# A minibinder against a bacterial XRE family transcriptional regulator

The starting design was a helical minibinder of 77 residues, set against a largely nonpolar patch on a bacterial transcriptional regulator of the XRE family.

Starting design: MSPEERERIMLDPVREAMKEVAEEAKKNPRLKRNFLMVLFGGPGPIEEVVEEKKRTGEISSEEGAVALEIYRLLMSS

Target, possibly one domain of the full protein: MDIRDVFGKNLKLYRLKIGISQDALAAKMGVDRAHVSSMERGQQNVTIITLWHAALALDVKPAALLDDQAQD

Modelled complex:
């Protein structure tokens, strides 16, 4: 599975776990909702900077966003 | 404050967080593979990939330096 898909699926998983919208996550990350939507669809490159911002916004460890066991 | 200094300051917490991922990845082969894809976008000679990305402007010199530091930590054991 592509790392962009792994990250995107985990981003959505943890966003829904804390019960926030894509708009709310986007605000926490300092990006627009369209960017969050494209990330969740696996359409954005994953950098160490993006990984860190997402982990901070979701209050999870960055490694959790790279875990492909929870998806399949 | 210079743009380079701003980037270094912003990257300090990123560096520390990625060190923690690297330590965890040493113990988890699936995480290690996935983390390497984040660091450099694929298999291959990491130093060459980082230098190519720096030449094309895809990453800054400071971001590349952090990625290489984390790679070296990840591969040390």
């Amino acid at each position: 599975m592509d790392i962009r898909d792994v990250f995107g699926k985990n981003l959505k998983l943890y966003r829904l776990k804390i019960g926030i919208s894509q708009d709310a996550l986007a605000a926490k990350m300092g990006v627009d909702r369209a960017h969050v939507s494209s990330m969740e669809r696996g359409q954005q490159n994953v950098t160490i900077i993006t990984l860190w911002h997402a982990a901070l916004a979701l209050d999870v460890k960055p490694a959790a966003l790279l875990d492909d066991q929870a998806q399949d | 404050m210079s743009p380079e200094e701003r980037e270094r300051i912003m990257l300090d917490p990123v560096r520390e967080a990625m060190k923690e991922v690297a330590e965890e990845a040493k113990k988890n082969p699936r995480l290690k593979r996935n983390f390497l894809m984040v660091l450099f976008g694929g298999p291959g000679p990491i130093e060459e990939v980082v230098e190519e990305k720096k030449r094309t402007g895809e990453i800054s010199s400071e971001e590349g330096a952090v990625a290489l530091e984390i790679y070296r930590l990840l591969m040390s054991s």

All structures, and all effects of substitutions on binding, were computed rather than measured.

Binder helix 1 laid L11, P13, V14, M18 and V21 across target I48, I49, L51, W52 and P62. On helix 2, L31, N34, F35, M37 and V38 covered the surface around target I3 and L66, while R30 and R33 formed salt bridges with target D68. Helix 4 added E63 and V66 against target I49 and I48, respectively.

## Helix 2 and the acidic loop

Trial 1 introduced E24D and L31R into the binder, and predicted affinity was far lower. Position 24 only grazed target A63 with either side chain. Binder L31 had rested against target A63 and L66, whereas the arginine merely brushed those residues and D67. Replacing a nonpolar contact with a charged group was a likely cost, although the two substitutions were not separated.

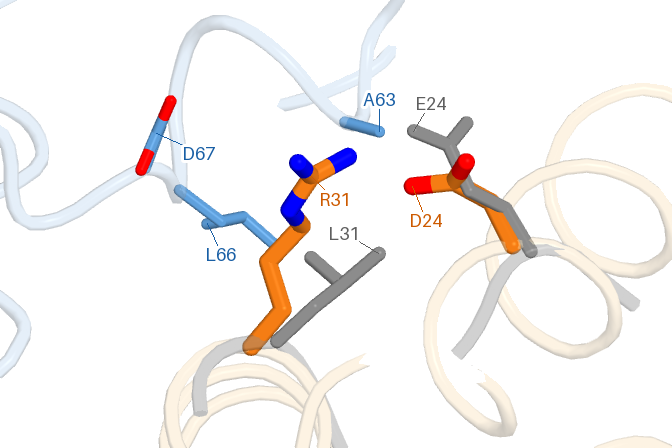
Binder L31R and E24D near target A63, L66 and D67, with old side chains gray, new ones orange and target residues blue. Dashes in these pictures mark polar contacts in a single prediction; a bond that most other predictions lack is treated as absent in the text.

Trial 2 combined R30Y and F35Y and was inferior to the starting design by the score. Binder Y30 could not keep the salt bridge to target D68. Y35 still met target L66, but nearby binder V38 lost its contacts with target T47 and I48. Either the missing charge or the added hydroxyl at position 35 could have been responsible.

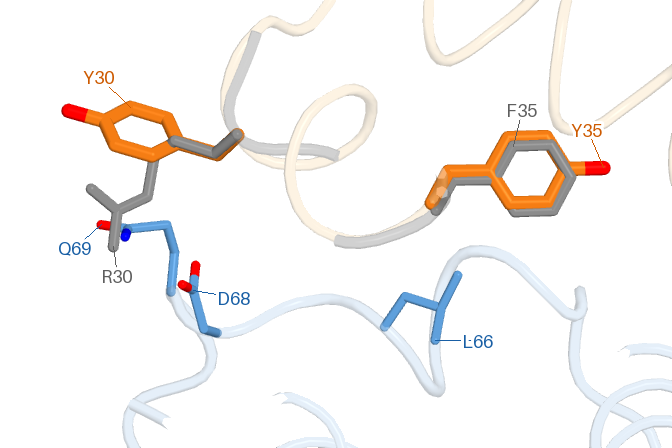
Binder R30Y and F35Y with target L66, D68 and Q69.

## The nonpolar surface from target I48 to L66

In trial 3, A67I gave higher predicted affinity and became the running best. The alanine on binder helix 4 had made no stable contact with the target, and the isoleucine just reached target I48. Meanwhile, binder R33 lost its salt bridge to target D68. The larger side chain may have filled space at the interface edge or steadied the binder's fold, but so light a contact explained little.

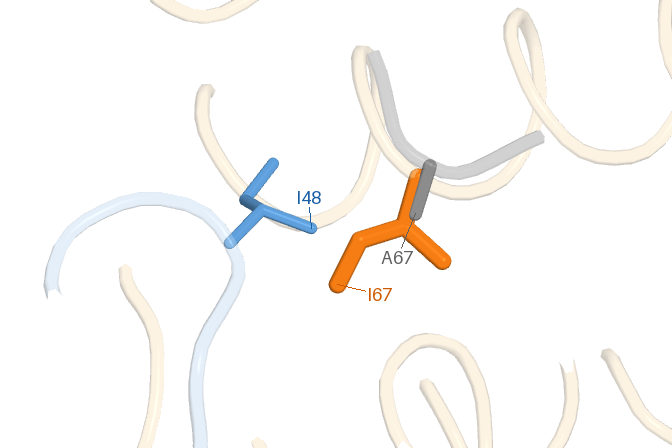
Binder A67I beside target I48.

Trial 4 added L31R and F35L to that design, leaving predicted affinity far lower. Binder R31 formed a salt bridge with target D67 in place of the leucine's packing against target A63 and L66. The smaller L35 lost hold of target L66 as well. Both designs containing R31 thus fared badly, suggesting that an ion pair was poor compensation for nonpolar packing here, though neither tested the arginine alone.

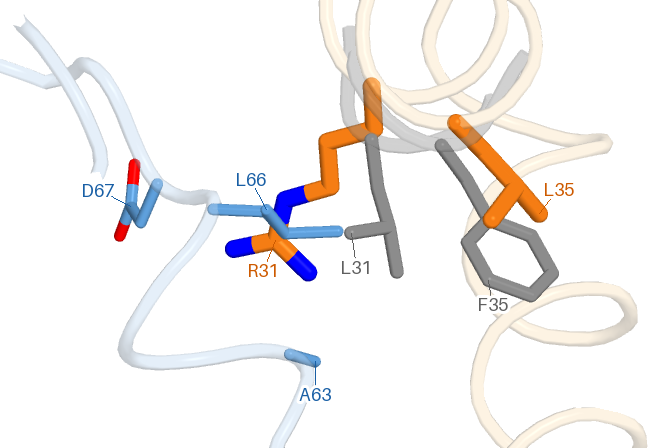
Binder L31R and F35L with target A63, L66 and D67.

Trial 5, L11A, was inferior by the score. The leucine on binder helix 1 had lain against target I49, which alanine was too short to reach. No other contact changed, so this hydrophobic pairing appeared to contribute to predicted binding.

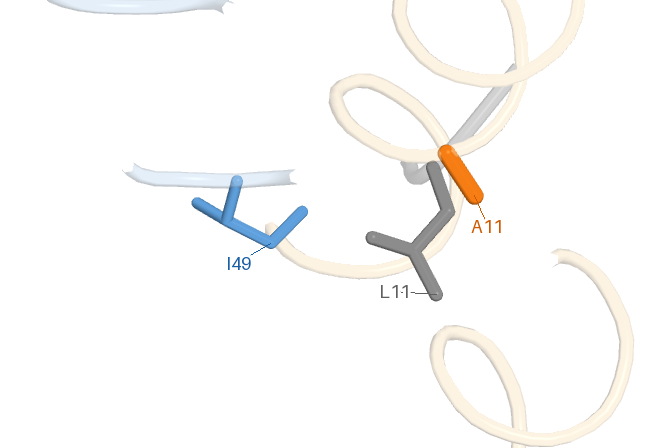
Binder L11A next to target I49.

Trial 6 paired L31I with N34M and proved superior by the score, so both joined A67I in the running best. Binder N34 had touched target I3 and formed hydrogen bonds to target D68 and the backbone of target L66. Methionine gave up those bonds and lay across target I3, V6 and L66. At position 31, isoleucine kept target L66 and exchanged target A63 for D67.

Elsewhere, binder R30 gained a salt bridge to target D67 and binder E24 settled against target A63, while binder M18 and V38 lost target P62 and L66, respectively. A flexible nonpolar side chain plausibly suited the hydrophobic cluster better than an amide, which must shed water to be buried, but the gain belonged to the pair.

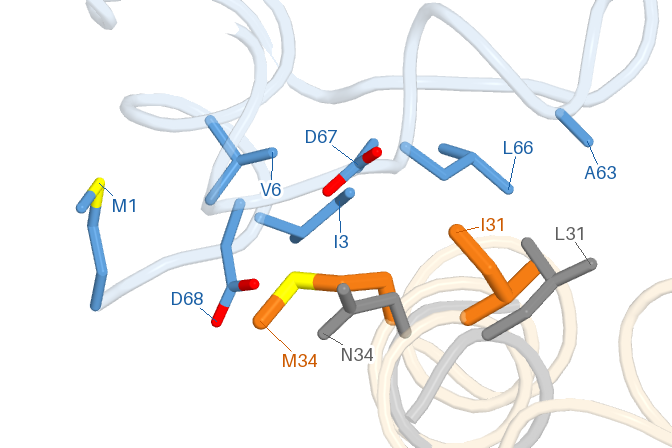
Binder N34M and L31I among target residues including I3, V6, L66 and D67.

## Helix 1 over target W52

Trial 7 made A17G, and predicted affinity was essentially unchanged. Both alanine and glycine only skimmed target W52 and P62, and binder M18 regained its contact with target P62. The methyl group seemed to matter little at the interface, and the running best kept alanine.

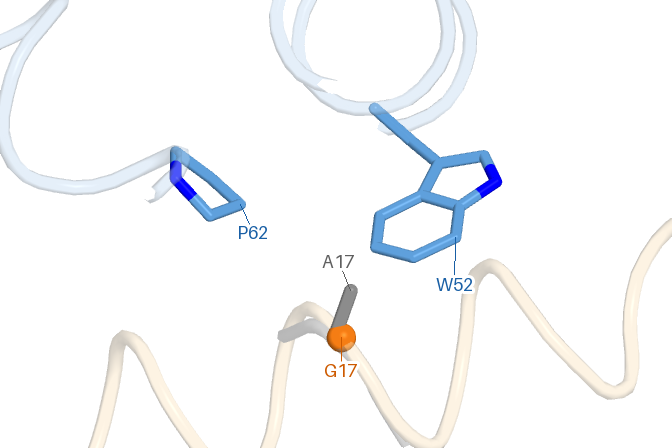
Binder A17G near target W52 and P62.

With V14I and F35M, trial 8 was far inferior by the score. Binder I14 retained target I48 and W52 and added I49, while M35 met target L66 as the phenylalanine had. These contacts did not account for the drop. Crowding at position 14 or the loss of a rigid ring at position 35 remained possible causes.

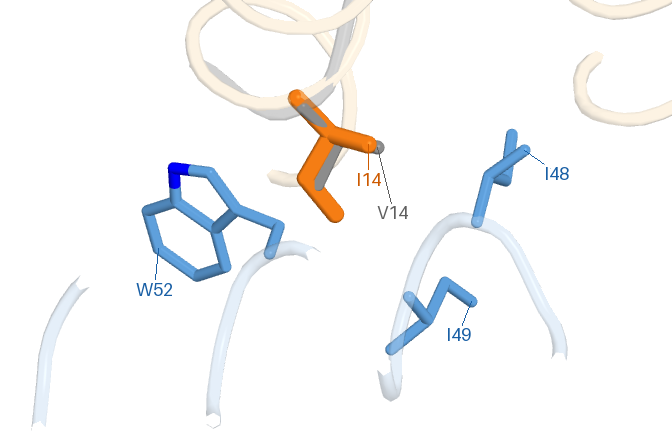
Binder V14I against target I48, I49 and W52.

## Helix 2 and its neighbors, around target I3 and I48

Trial 9 brought together M18L and the reversion M34N, and predicted affinity was lower. Binder M18 had spanned target I48, L51 and W52, of which leucine reached only I48. N34 recovered its hydrogen bond to the backbone of target L66 but lacked methionine's packing against target V6 and L66. Among other shifts, binder L11 and E63 lost target I49. Both substitutions reduced nonpolar coverage, so either could have contributed.

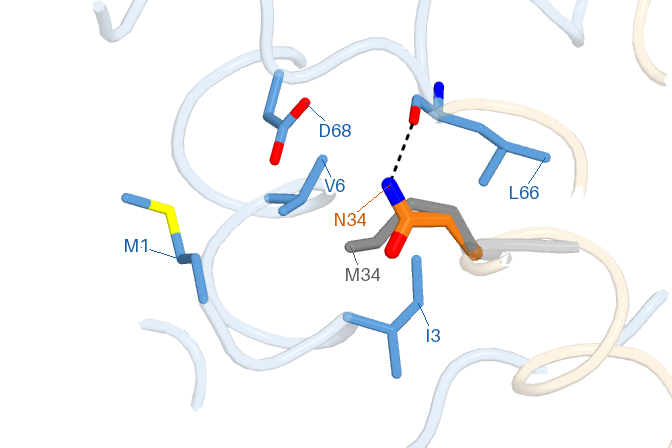
Binder M34N with target M1, I3, V6, L66 and D68.

Trial 10 coupled M34N with F35M and was inferior by the score. Asparagine again traded packing for the backbone hydrogen bond, and M35 stayed against target L66. As in trial 9, binder I31 moved from target L66 to A63. The two reversions were consistent with a preference for methionine at position 34, though neither isolated it. This decline was also milder than that of trial 8, which cautioned against blaming that result wholly on F35M.

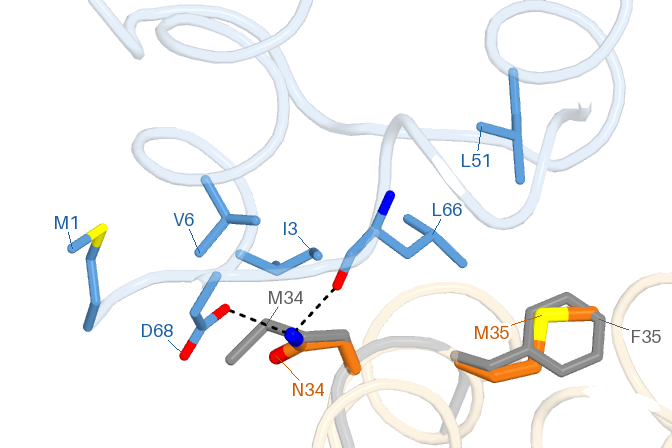
Binder M34N and F35M amid target residues including I3, V6, L51 and L66.

In trial 11, L39F alone made predicted affinity far lower. The leucine had only grazed target I48, whereas phenylalanine pressed against target T47, I48 and L51. However, binder V38 lost target T47 and I48, and binder M18 lost target W52. The ring probably made room for itself by displacing well-seated neighbors, which showed why a residue's new contacts must be weighed against losses around it.

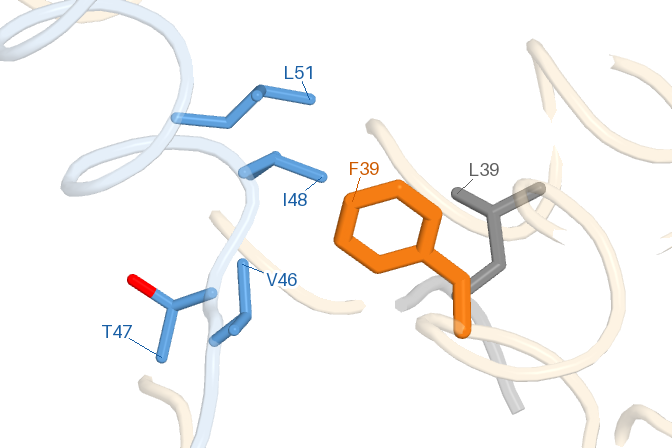
Binder L39F with target V46, T47, I48 and L51.

Trial 12, carrying R30H and M37I, came out inferior by the score. Binder R30 had formed salt bridges with target D67 and D68 and leaned on target Q69. Histidine, shorter and mostly uncharged at neutral pH, made only glancing contact with that loop. Position 37 met target I3 with either side chain, so the lost salt bridges were the more visible explanation, without excluding a cost from M37I.

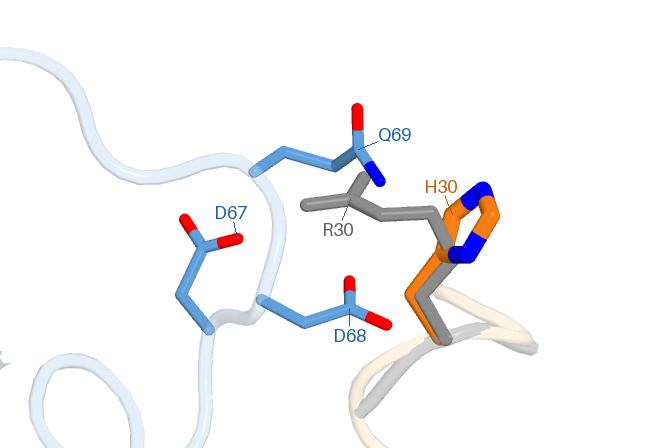
Binder R30H beside target D67, D68 and Q69.

Trial 13 tested V38I, which was about level with the running best by the score. Isoleucine preserved the valine's contacts with target I3, V46, T47 and I48 and added target L66. The site apparently had room for one more carbon but gained nothing clear from it, and valine was retained.

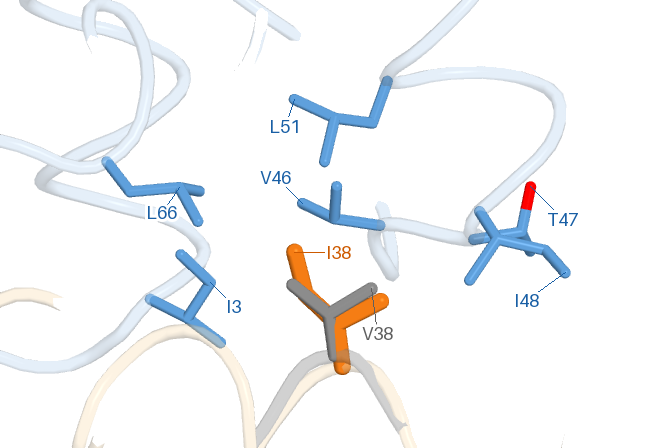
Binder V38I among target I3, V46, T47, I48, L51 and L66.

## The residues surrounding target I49

After P13E and V14I in trial 14, predicted affinity stayed about the same, and neither was carried forward. Glutamate lay against target W52 as proline had, and I14 again added target I49. Binder L11 lost that same target residue, and binder M10 took over from M18 on target W52. Gains and losses may have balanced. The result also showed that V14I did not always bring the large penalty seen in trial 8.

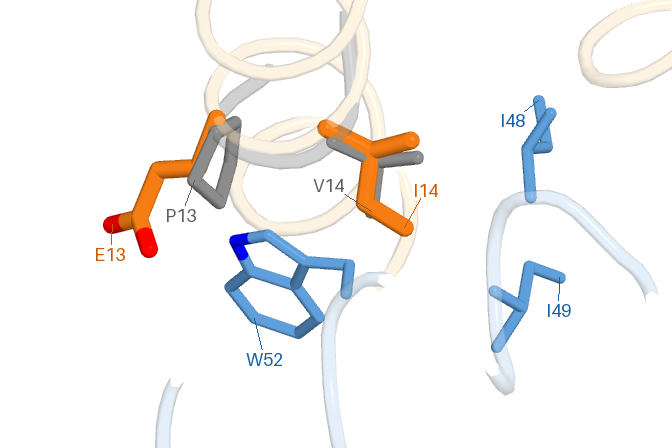
Binder V14I and P13E with target I48, I49 and W52.

Trial 15 made the single substitution V14L, and predicted affinity was lower. Leucine kept target I48 and W52 and reached I49, while binder L11 lost its contact there. Since the same exchange had carried no net cost in trial 14, it could not fully explain this outcome. Leucine's shape, branching farther from the backbone than valine or isoleucine, may have fitted less well.

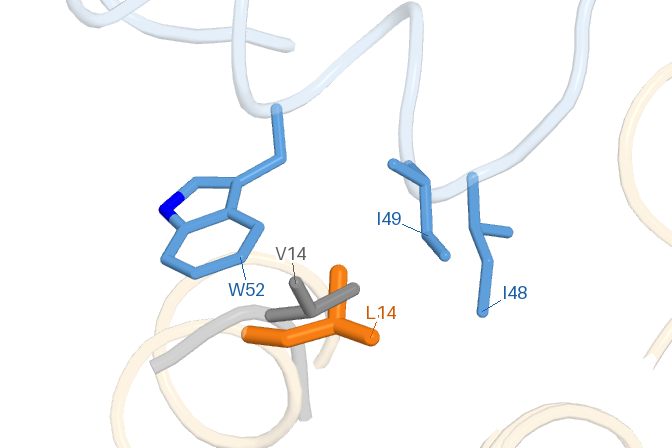
Binder V14L against target I48, I49 and W52.

Trial 16 combined M37L and E63S into a design that was inferior by the score. Binder L37 maintained the contact with target I3. On helix 4, E63 had rested against target I49, which serine scarcely reached. Glutamate can pack through the methylene groups beneath its charge, so shortening it may have cost useful surface, although M37L could have shared the blame.

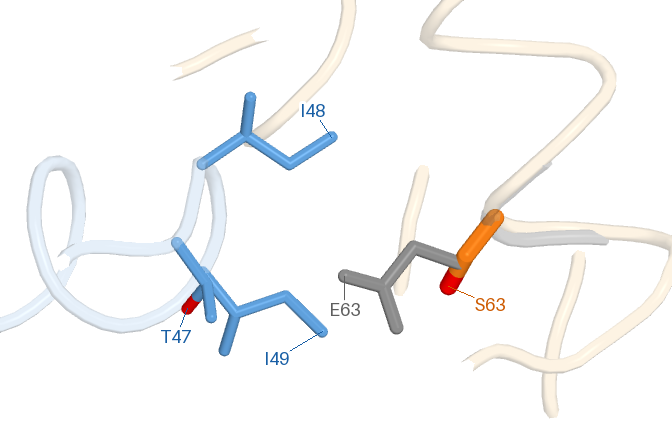
Binder E63S near target T47, I48 and I49.

## The core and margins of the interface

In trial 17, F35Y with L39I gave far lower predicted affinity. Binder F35 had sat against target L66, with L39 lightly touching target I48. The variant could not be placed on the target with confidence, so its contacts could not be interpreted. A hydroxyl in nonpolar surroundings and a beta-branched residue within a helix were both possible liabilities.

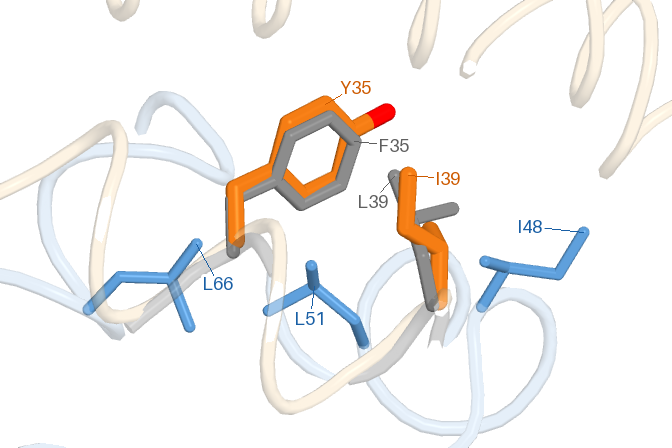
Binder F35Y and L39I with target I48, L51 and L66.

Trial 18 introduced D12E and F40K, and its higher predicted affinity made it the running best. Neither position had a lasting contact with the target before or after, so the contacts offered no explanation. Glutamate generally favors helices more than aspartate, and lysine suits solvent better than phenylalanine. An effect on the binder's own fold was therefore plausible, though unproven for either substitution.

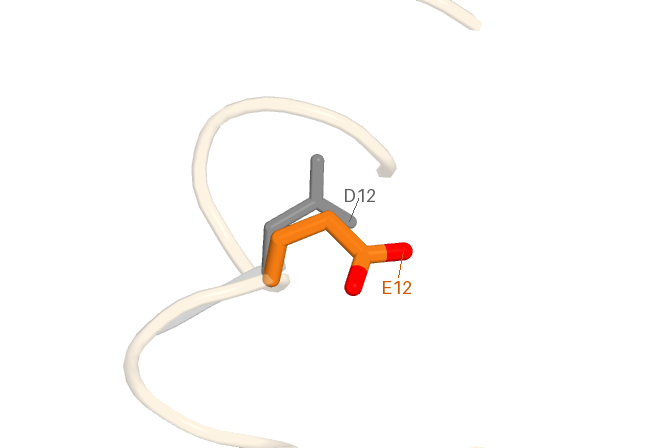
Binder D12E, with no target residue close enough to be drawn.

## The interface as a whole

The overall best design came from trial 18 and carried D12E, L31I, N34M, F40K and A67I. Its predicted affinity was far higher than that of the starting design, and its interface was modelled with confidence.

Final design: MSPEERERIMLEPVREAMKEVAEEAKKNPRIKRMFLMVLKGGPGPIEEVVEEKKRTGEISSEEGAVILEIYRLLMSS

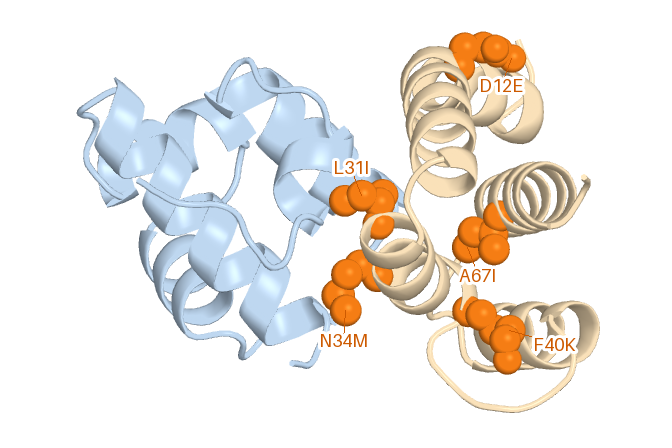
The final complex, with the target pale blue, the binder pale orange and side chains that differ from the start shown as orange spheres.

The predictions favored a closely fitted nonpolar face with a positive charge at its edge. On binder helix 1, that meant leucine at 11 to reach target I49, a compact valine at 14 against target I48 and W52, and a long methionine at 18 extending to target L51. On helix 2, it meant I31, M34 and F35 around target L66, M37 on target I3, and valine or isoleucine at 38. Binder R30 supplied the charge for target D67 and D68. Helix 4 fared best with the long E63 beside target I49 and the nonpolar V66 and I67 near target I48. Several of these preferences rested on paired substitutions, and binder V66 was never varied.

The clearest changes to avoid in the binder were alanine at 11, leucine at 14 and phenylalanine at 39, each of which lowered predicted affinity on its own. Every design that replaced R30 or F35, placed arginine at 31 or restored asparagine at 34 was also inferior by the score. Overall, the predictions favored covering the target's hydrophobic patch without displacing neighboring side chains, while keeping an arginine within reach of its acidic loop.